Biochemist: The starting design is a 94-residue minibinder against ClpS, the ATP-dependent Clp protease adapter protein, from Micrococcaceae.

Target: MSVLTSHDPTAPRAAGPAPGEAVPGGATDTAVLERPREDLALDRPWNVVVWNDPVNLMSYVAYVFRTHFGYSESRAHRLMLEVHERGRSVVATGTREKAELHVGAMHGYGLWATLEQAED

Starting binder: SDEFEELLERFRRIVRAENIDVEKAEEAFEEFAKFFAARLVSVEQAYRLMRLVNKGMKKLQRQGLDEETLRRIKKRAFMLDMAVLEFLEREEAQ

Structure prediction before any mutation:
Amino acid sequence: MSVLTSHDPTAPRAAGPAPGEAVPGGATDTAVLERPREDLALDRPWNVVVWNDPVNLMSYVAYVFRTHFGYSESRAHRLMLEVHERGRSVVATGTREKAELHVGAMHGYGLWATLEQAED
Amino acid sequence: SDEFEELLERFRRIVRAENIDVEKAEEAFEEFAKFFAARLVSVEQAYRLMRLVNKGMKKLQRQGLDEETLRRIKKRAFMLDMAVLEFLEREEAQ
């Protein structure tokens, strides 16, 4: 619930950039706000977050980032240091479906990982 | 090296045991560290080792060891991990 506040139903009707004038409420013309087939382009990106945990070794965490995501050694090392020093790191972003697959893969490697939606 | 691969195979058997022999694991950690200090390891071998060490440490966590023994082997694993990280940093800089 809270993670969705910027664009969720509890937010004021149009919190972001004004969608066009006459946000219509459909009041003025035939253009309805309705885009029931709403382009999936409105899906905001999702973050894959890996959390520090007391069991996994730092070199192992870097190995997972390198092996699963194909990152360079330097990028994998940097992300691992963020996890270790800051407690967490956003290690990838993407569509919800891809991020969910990545989180599942991280769990398969034995890492603590969660999904969170990025802000626009 | 062939020697590193032989040590890896011995360590794999230690990790596969129903209960890991802590003293043998600690001895293996010390032997592995020497290979990294001498740079007798490839990057690929380093990653294979660390995957196996990580698996072993997870088993040890579940093995019901007393706190002192668990703390001791965690410290030795940490020392090996530091040697591996130092090695990997040197390899990247080259």
């Amino acid at each position: 619930m809270s993670v969705l506040t910027s664009h969720d139903p509890t937010a004021p009707r149009a919190a972001g950039p004004a969608p066009g004038e006459a946000v219509p409420g459909g009041a003025t013309d035939t253009a309805v706000l309705e885009r029931p087939r709403e382009d999936l382009a409105l899906d905001r990106p999702w973050n894959v977050v890996v959390w520090n945990d007391p069991v996994n070794l730092m070199s192992y965490v870097a190995y997972v980032f390198r092996t699963h995501f194909g990152y360079s050694e330097s990028r994998a090392h940097r992300l691992m240091l963020e996890v270790h020093e800051r407690g967490r790191s956003v290690v990838a972003t993407g569509t919800r479906e891809k991020a969910e697959l990545h989180v599942g893969a991280m769990h398969g490697y034995g890492l603590w990982a969660t999904l969170e939606q990025a802000e626009d | 090296s062939d020697e590193f691969e032989e040590l890896l195979e011995r360590f794999r058997r230690i990790v596969r045991a129903e209960n890991i022999d802590v003293e043998k694991a600690e001895e293996a950690f010390e032997e592995f560290a020497k290979f990294f200090a001498a740079r007798l390891v490839s990057v690929e071998q380093a990653y294979r080792l660390m995957r196996l060490v990580n698996k072993g440490m997870k088993k040890l966590q579940r093995q019901g060891l007393d706190e002192e023994t668990l703390r001791r082997i965690k410290k030795r694993a940490f020392m090996l991990d530091m040697a591996v990280l130092e090695f990997l940093e040197r390899e990247e800089a080259q």

How does it sit?

Structural biologist: Binder helix 3 lies against the target's V55–L57 loop and the helix carrying Y60, Y63 and R66. Binder helix 4 runs from target L57, M58 and S59 across to E73. All structures and outcomes here are computed, not measured, and may be mistaken. Each edit is compared with the template, the best design so far.

Biochemist: Binder L85 rests against target M58, S59 and M80. Does L85Y improve affinity?

Structural biologist: No, predicted affinity drops sharply. No reliable pose emerges; perhaps tyrosine is too large and polar for this methionine-lined spot.

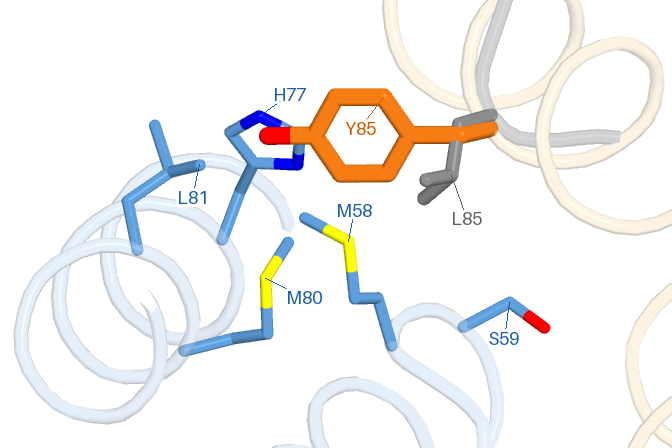
L85Y overlaid on the earlier pose, with the old side chain gray, the new one orange, and target M58, S59, H77, M80 and L81 blue. Throughout, dashed lines are the polar contacts of just the one model drawn; the text goes by what most predictions agree on, which may be fewer bonds.

Biochemist: Binder D81 touches target L57 and hydrogen-bonds to S59 and the backbone of M58 and S59. Does D81F bind more tightly or more loosely?

Structural biologist: Far more loosely, by prediction, with no dependable pose. Phenylalanine's ring cannot make those hydrogen bonds, which probably matters.

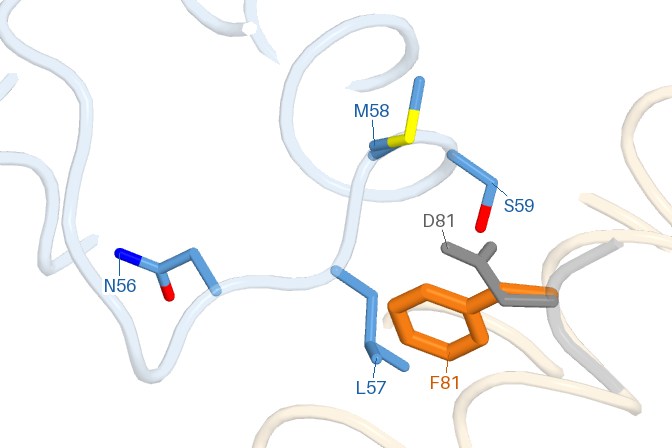
D81F overlaid on the earlier pose, beside target N56, L57, M58 and S59.

Biochemist: Binder E92 hydrogen-bonds to target S74 and lies against the similarly charged E73. What happens to binding with E92D?

Structural biologist: It is expected to stay put. Aspartate still touches target E73, and reduced repulsion may offset losing the S74 bond. E92 stays.

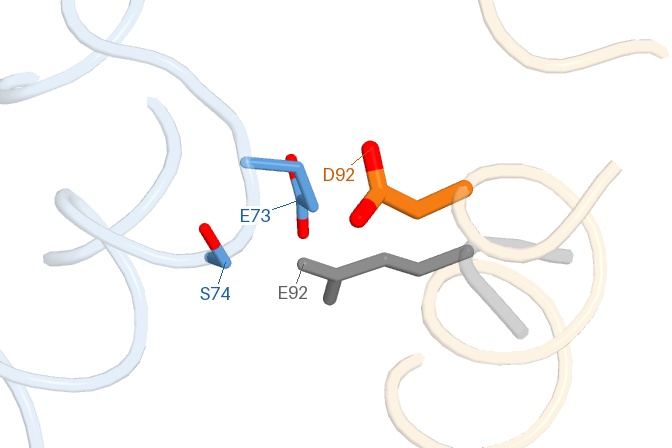
E92D beside target E73 and S74.

Biochemist: Binder R51 lies against target Y60 and Y63. What is the expected outcome of R51Y?

Structural biologist: Probably diminished binding, though the prediction is uncertain. Tyrosine keeps only target Y60, perhaps because its rigid ring cannot settle against both neighbours.

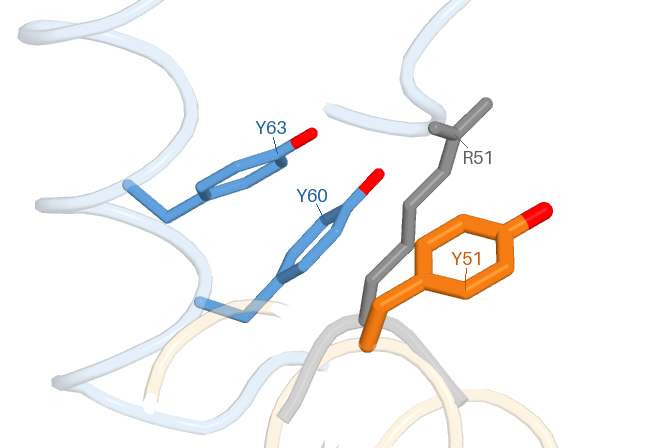
R51Y beside target Y60 and Y63.

Biochemist: Binder L88, in helix 4, grazes target E73. Does L88I bring stronger binding?

Structural biologist: Yes, stronger binding is predicted. Isoleucine makes fuller contact with target E73, so branching nearer the backbone may fit better here. L88I joins the template.

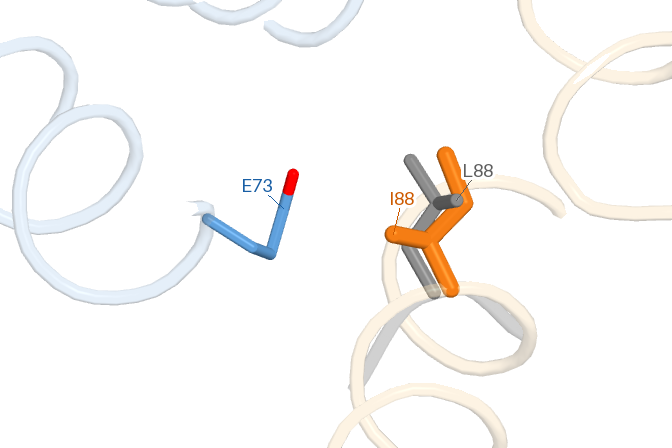
L88I beside target E73.

Biochemist: Does D81L, replacing the aspartate bonded to target M58 and S59, improve affinity?

Structural biologist: No, computed affinity falls steeply, and no convincing pose remains. Leucine has roughly aspartate's shape, which suggests that the polar group is what counts.

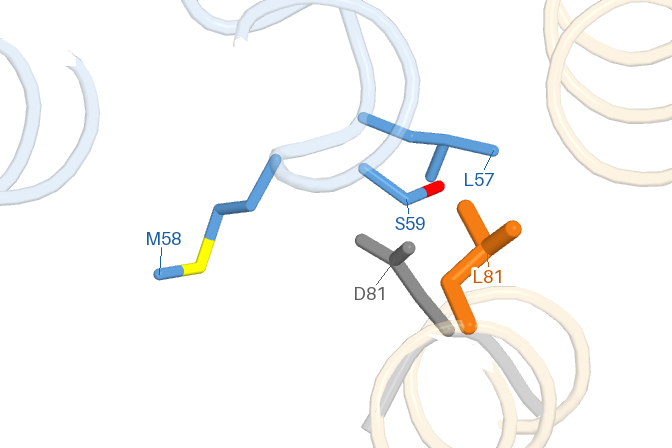
D81L overlaid on the earlier pose, beside target L57, M58 and S59.

Biochemist: Binder K58, in helix 3, touches target V55 and hydrogen-bonds to N56 and the G110 backbone. Is K58N tighter or looser?

Structural biologist: Neither; it is predicted to bind about as well. Asparagine keeps only the target V55 contact, so those hydrogen bonds seem dispensable. K58 stays.

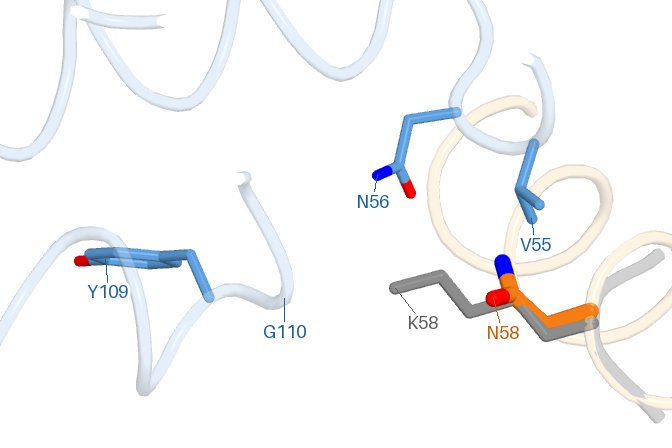
K58N beside target V55, N56, Y109 and G110.

Biochemist: What happens when K58P replaces that same lysine beside target V55?

Structural biologist: Predicted binding goes down. Proline touches target V55 just as asparagine does, so the likelier cost is strain in helix 3, since proline lacks the backbone hydrogen a helix uses.

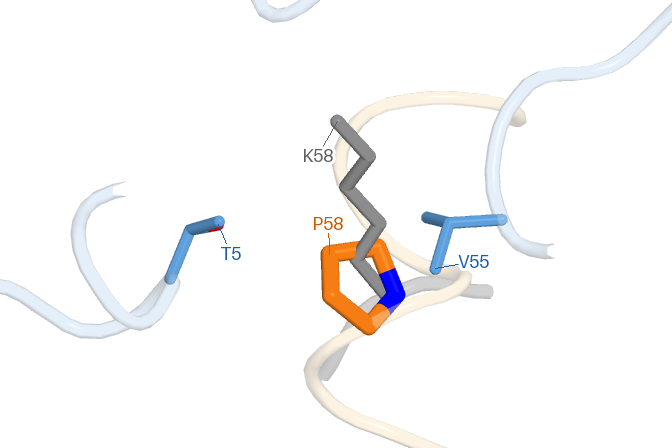
K58P near target T5 and V55, with the old binder overlaid on the new pose.

Biochemist: Binder Y47, in helix 3, leans on target Y63 and R66. What is expected of Y47R?

Structural biologist: Greatly diminished binding is expected. Arginine forms a salt bridge with target E73, but loses Y63 and puts positive charge against R66. The template's bridge between binder E92 and target R66 also goes, and E92 sits near the negative target E73. Repulsion and lost aromatic contact probably outweigh the new bridge.

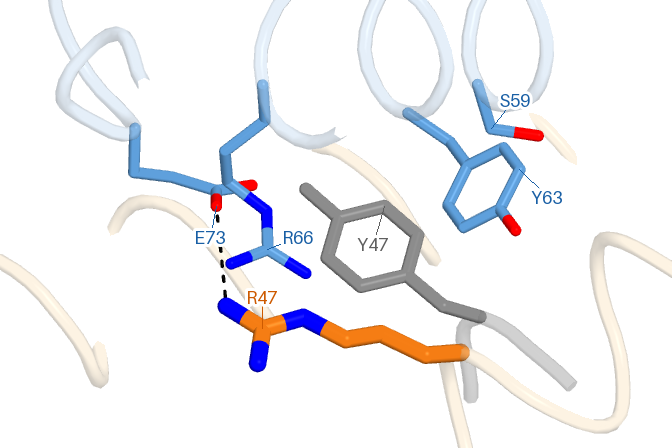
Y47R beside target S59, Y63, R66 and E73.

Biochemist: Does Y47E, putting an acid in place of the ring against target Y63 and R66, strengthen binding?

Structural biologist: No, modelled binding weakens. Glutamate touches target Y63 and pairs with R66, but binder E92 loses its own bridge to that arginine. Trading bridges apparently cannot repay the missing ring.

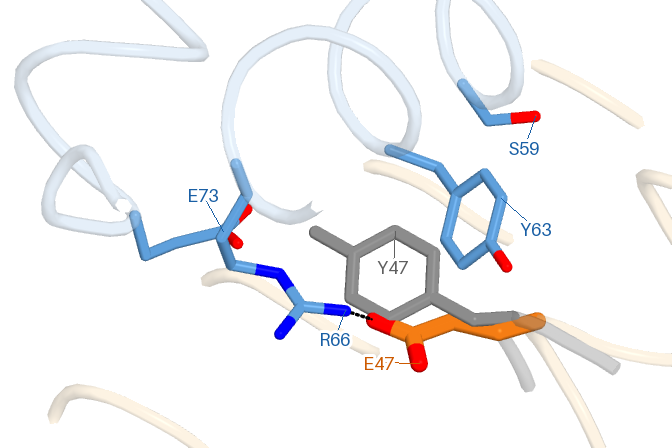
Y47E beside target S59, Y63, R66 and E73.

Biochemist: D81H changes the aspartate that holds target M58 and S59. Does affinity improve?

Structural biologist: No, predicted affinity drops heavily, leaving no trustworthy pose. Histidine can hydrogen-bond, but its ring probably cannot reproduce the geometry of a compact carboxylate.

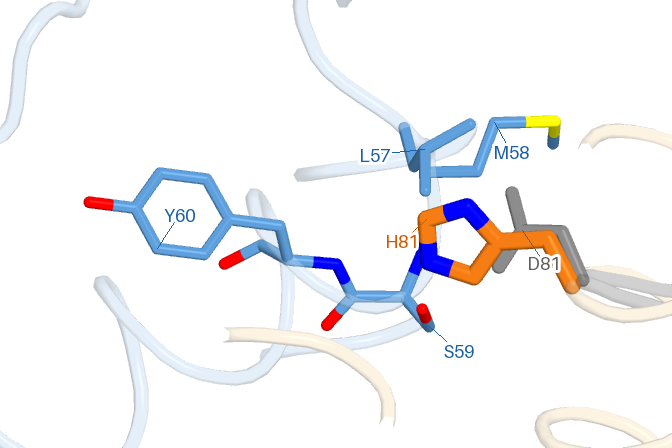
D81H overlaid on the earlier pose, beside target L57, M58, S59 and Y60.

Biochemist: Back at binder R51, against target Y60 and Y63, does R51I bind more tightly or more loosely?

Structural biologist: Neither, in the prediction. Isoleucine touches both rings, suggesting that this spot needs no positive charge. The template is unchanged.

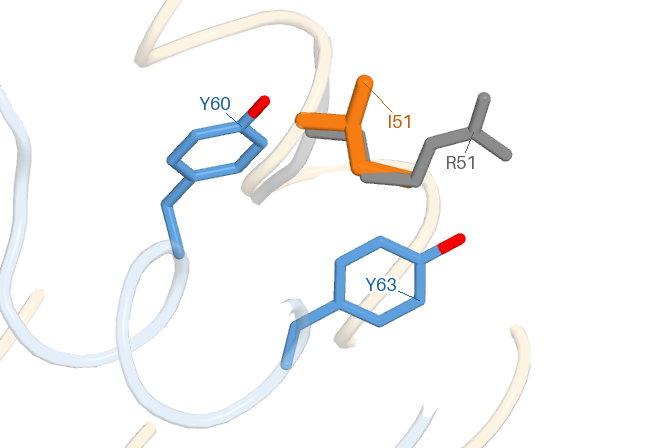
R51I beside target Y60 and Y63.

Biochemist: What happens with R51V, at the same pair of target tyrosines?

Structural biologist: Predicted binding goes up. Valine keeps both contacts, although binder E92 loses its bridge to target R66. A compact nonpolar group may sit more easily here, but the contacts don't explain its advantage over isoleucine. R51V joins L88I in the template.

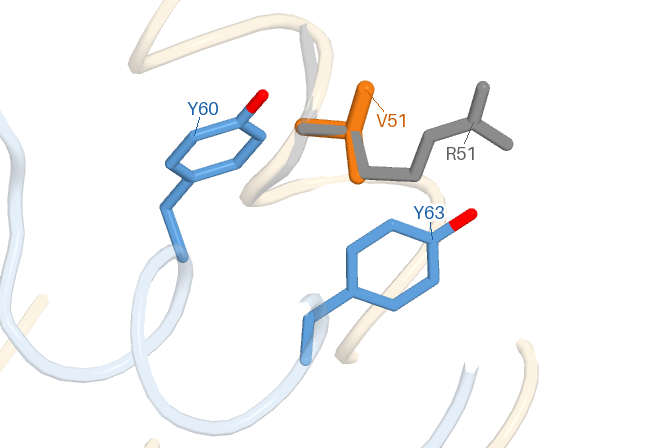
R51V beside target Y60 and Y63, with the old binder overlaid on the new pose.

Biochemist: Binder M82, in helix 4, only brushes target M58. What is the expected outcome of M82P?

Structural biologist: Much weaker predicted binding. Proline makes no lasting target contact, and the pose shifts: binder Y47 hydrogen-bonds to target R66, while binder K58 and Q61 rest on target G110 and V55, respectively. Proline probably distorts the helix right beside binder D81.

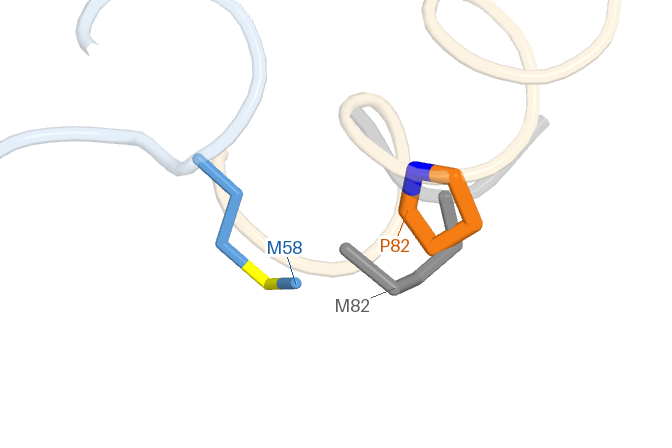
M82P beside target M58.

Biochemist: Does D81E, lengthening the acid bonded to target M58 and S59, bring stronger binding?

Structural biologist: No, computed binding weakens greatly, again without a reliable pose. The charge is preserved, so exact reach appears to matter too.

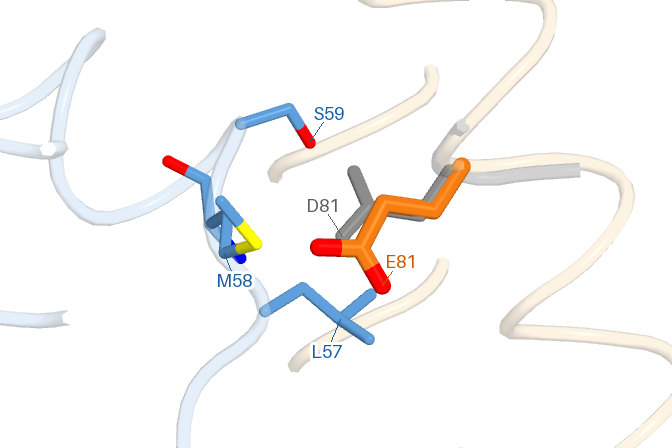
D81E overlaid on the earlier pose, beside target L57, M58 and S59.

Biochemist: Binder Y47 now touches target Y63, R66 and E73, and hydrogen-bonds to E73. Does Y47E improve affinity on this template?

Structural biologist: No, predicted affinity drops again. Glutamate keeps target Y63 and bridges to R66, but loses E73. Tyrosine's ring and hydroxyl seem to suit this mixed surface better.

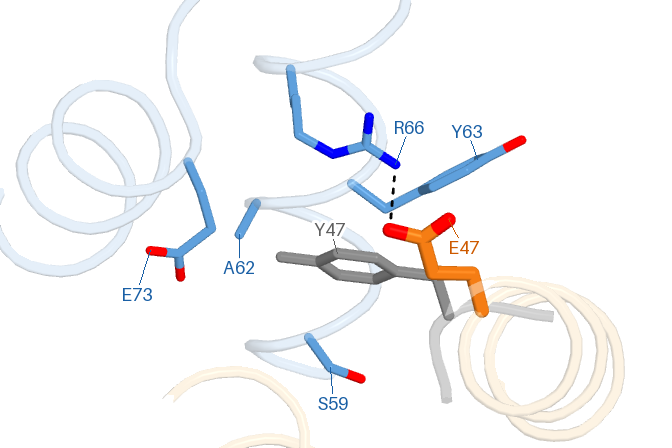
Y47E beside target S59, A62, Y63, R66 and E73.

Biochemist: Binder V84, in helix 4, has no consistent target contact. Is V84M tighter or looser?

Structural biologist: Looser, as modelled. Methionine skims target L57 and S59. Binder M50 gains target Y60 and Y63, and binder Y47 hydrogen-bonds to target R66, but binder V51 loses target Y60. The extra bulk may unsettle the neighbouring fit.

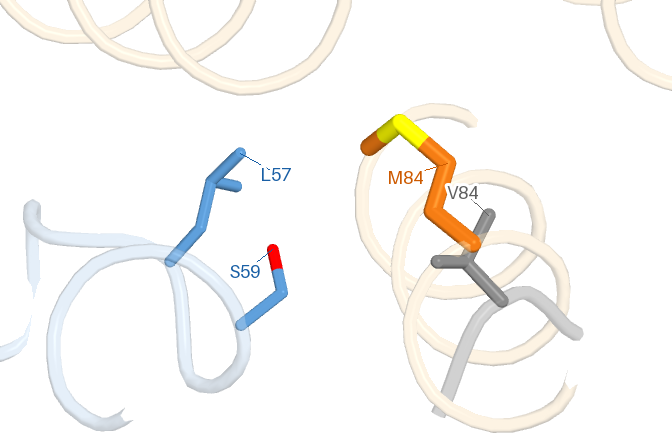
V84M beside target L57 and S59.

Biochemist: Binder L40 sits in a loop, without a stable target contact. What happens with L40R?

Structural biologist: Binding is expected to stay put. Arginine finds no lasting partner either, which probably explains it. L40 stays.

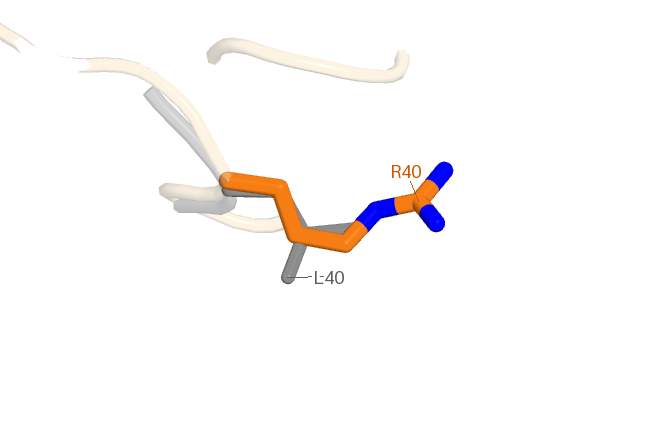
L40R, with no target residue close enough to draw.

Biochemist: Which design is best overall?

Structural biologist: The R51V/L88I variant, with a confidently modelled interface and far better predicted binding than the start.

Final binder: SDEFEELLERFRRIVRAENIDVEKAEEAFEEFAKFFAARLVSVEQAYRLMVLVNKGMKKLQRQGLDEETLRRIKKRAFMLDMAVLEFIEREEAQ

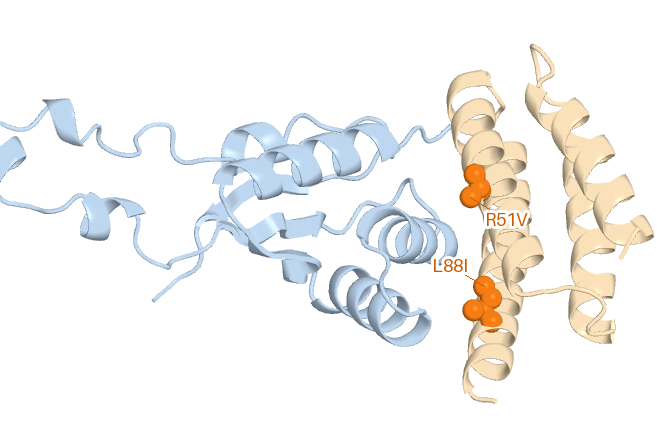
The final complex, target pale blue and binder pale orange, with the R51V/L88I side chains as orange spheres.

Biochemist: What does this target want from a binder?

Structural biologist: The predictions favor aspartate at binder position 81, hydrogen-bonded to the target backbone where a helix begins at M58 and S59. They also favor leucine over tyrosine at 85, against the target's methionines, and tyrosine at 47, spanning target Y63, R66 and E73. Branched nonpolar side chains suit two flanking spots: valine at 51 against target Y60 and Y63, and isoleucine at 88 against target E73. Binder M50, V53 and the hydrogen-bonding N54 also line the interface, though no trial tests them, while 58 tolerates asparagine and 92 aspartate.

The predictions argue against replacing binder D81, even with glutamate, and against charge at 47, extra bulk at 84 or 85, and proline in either interface helix.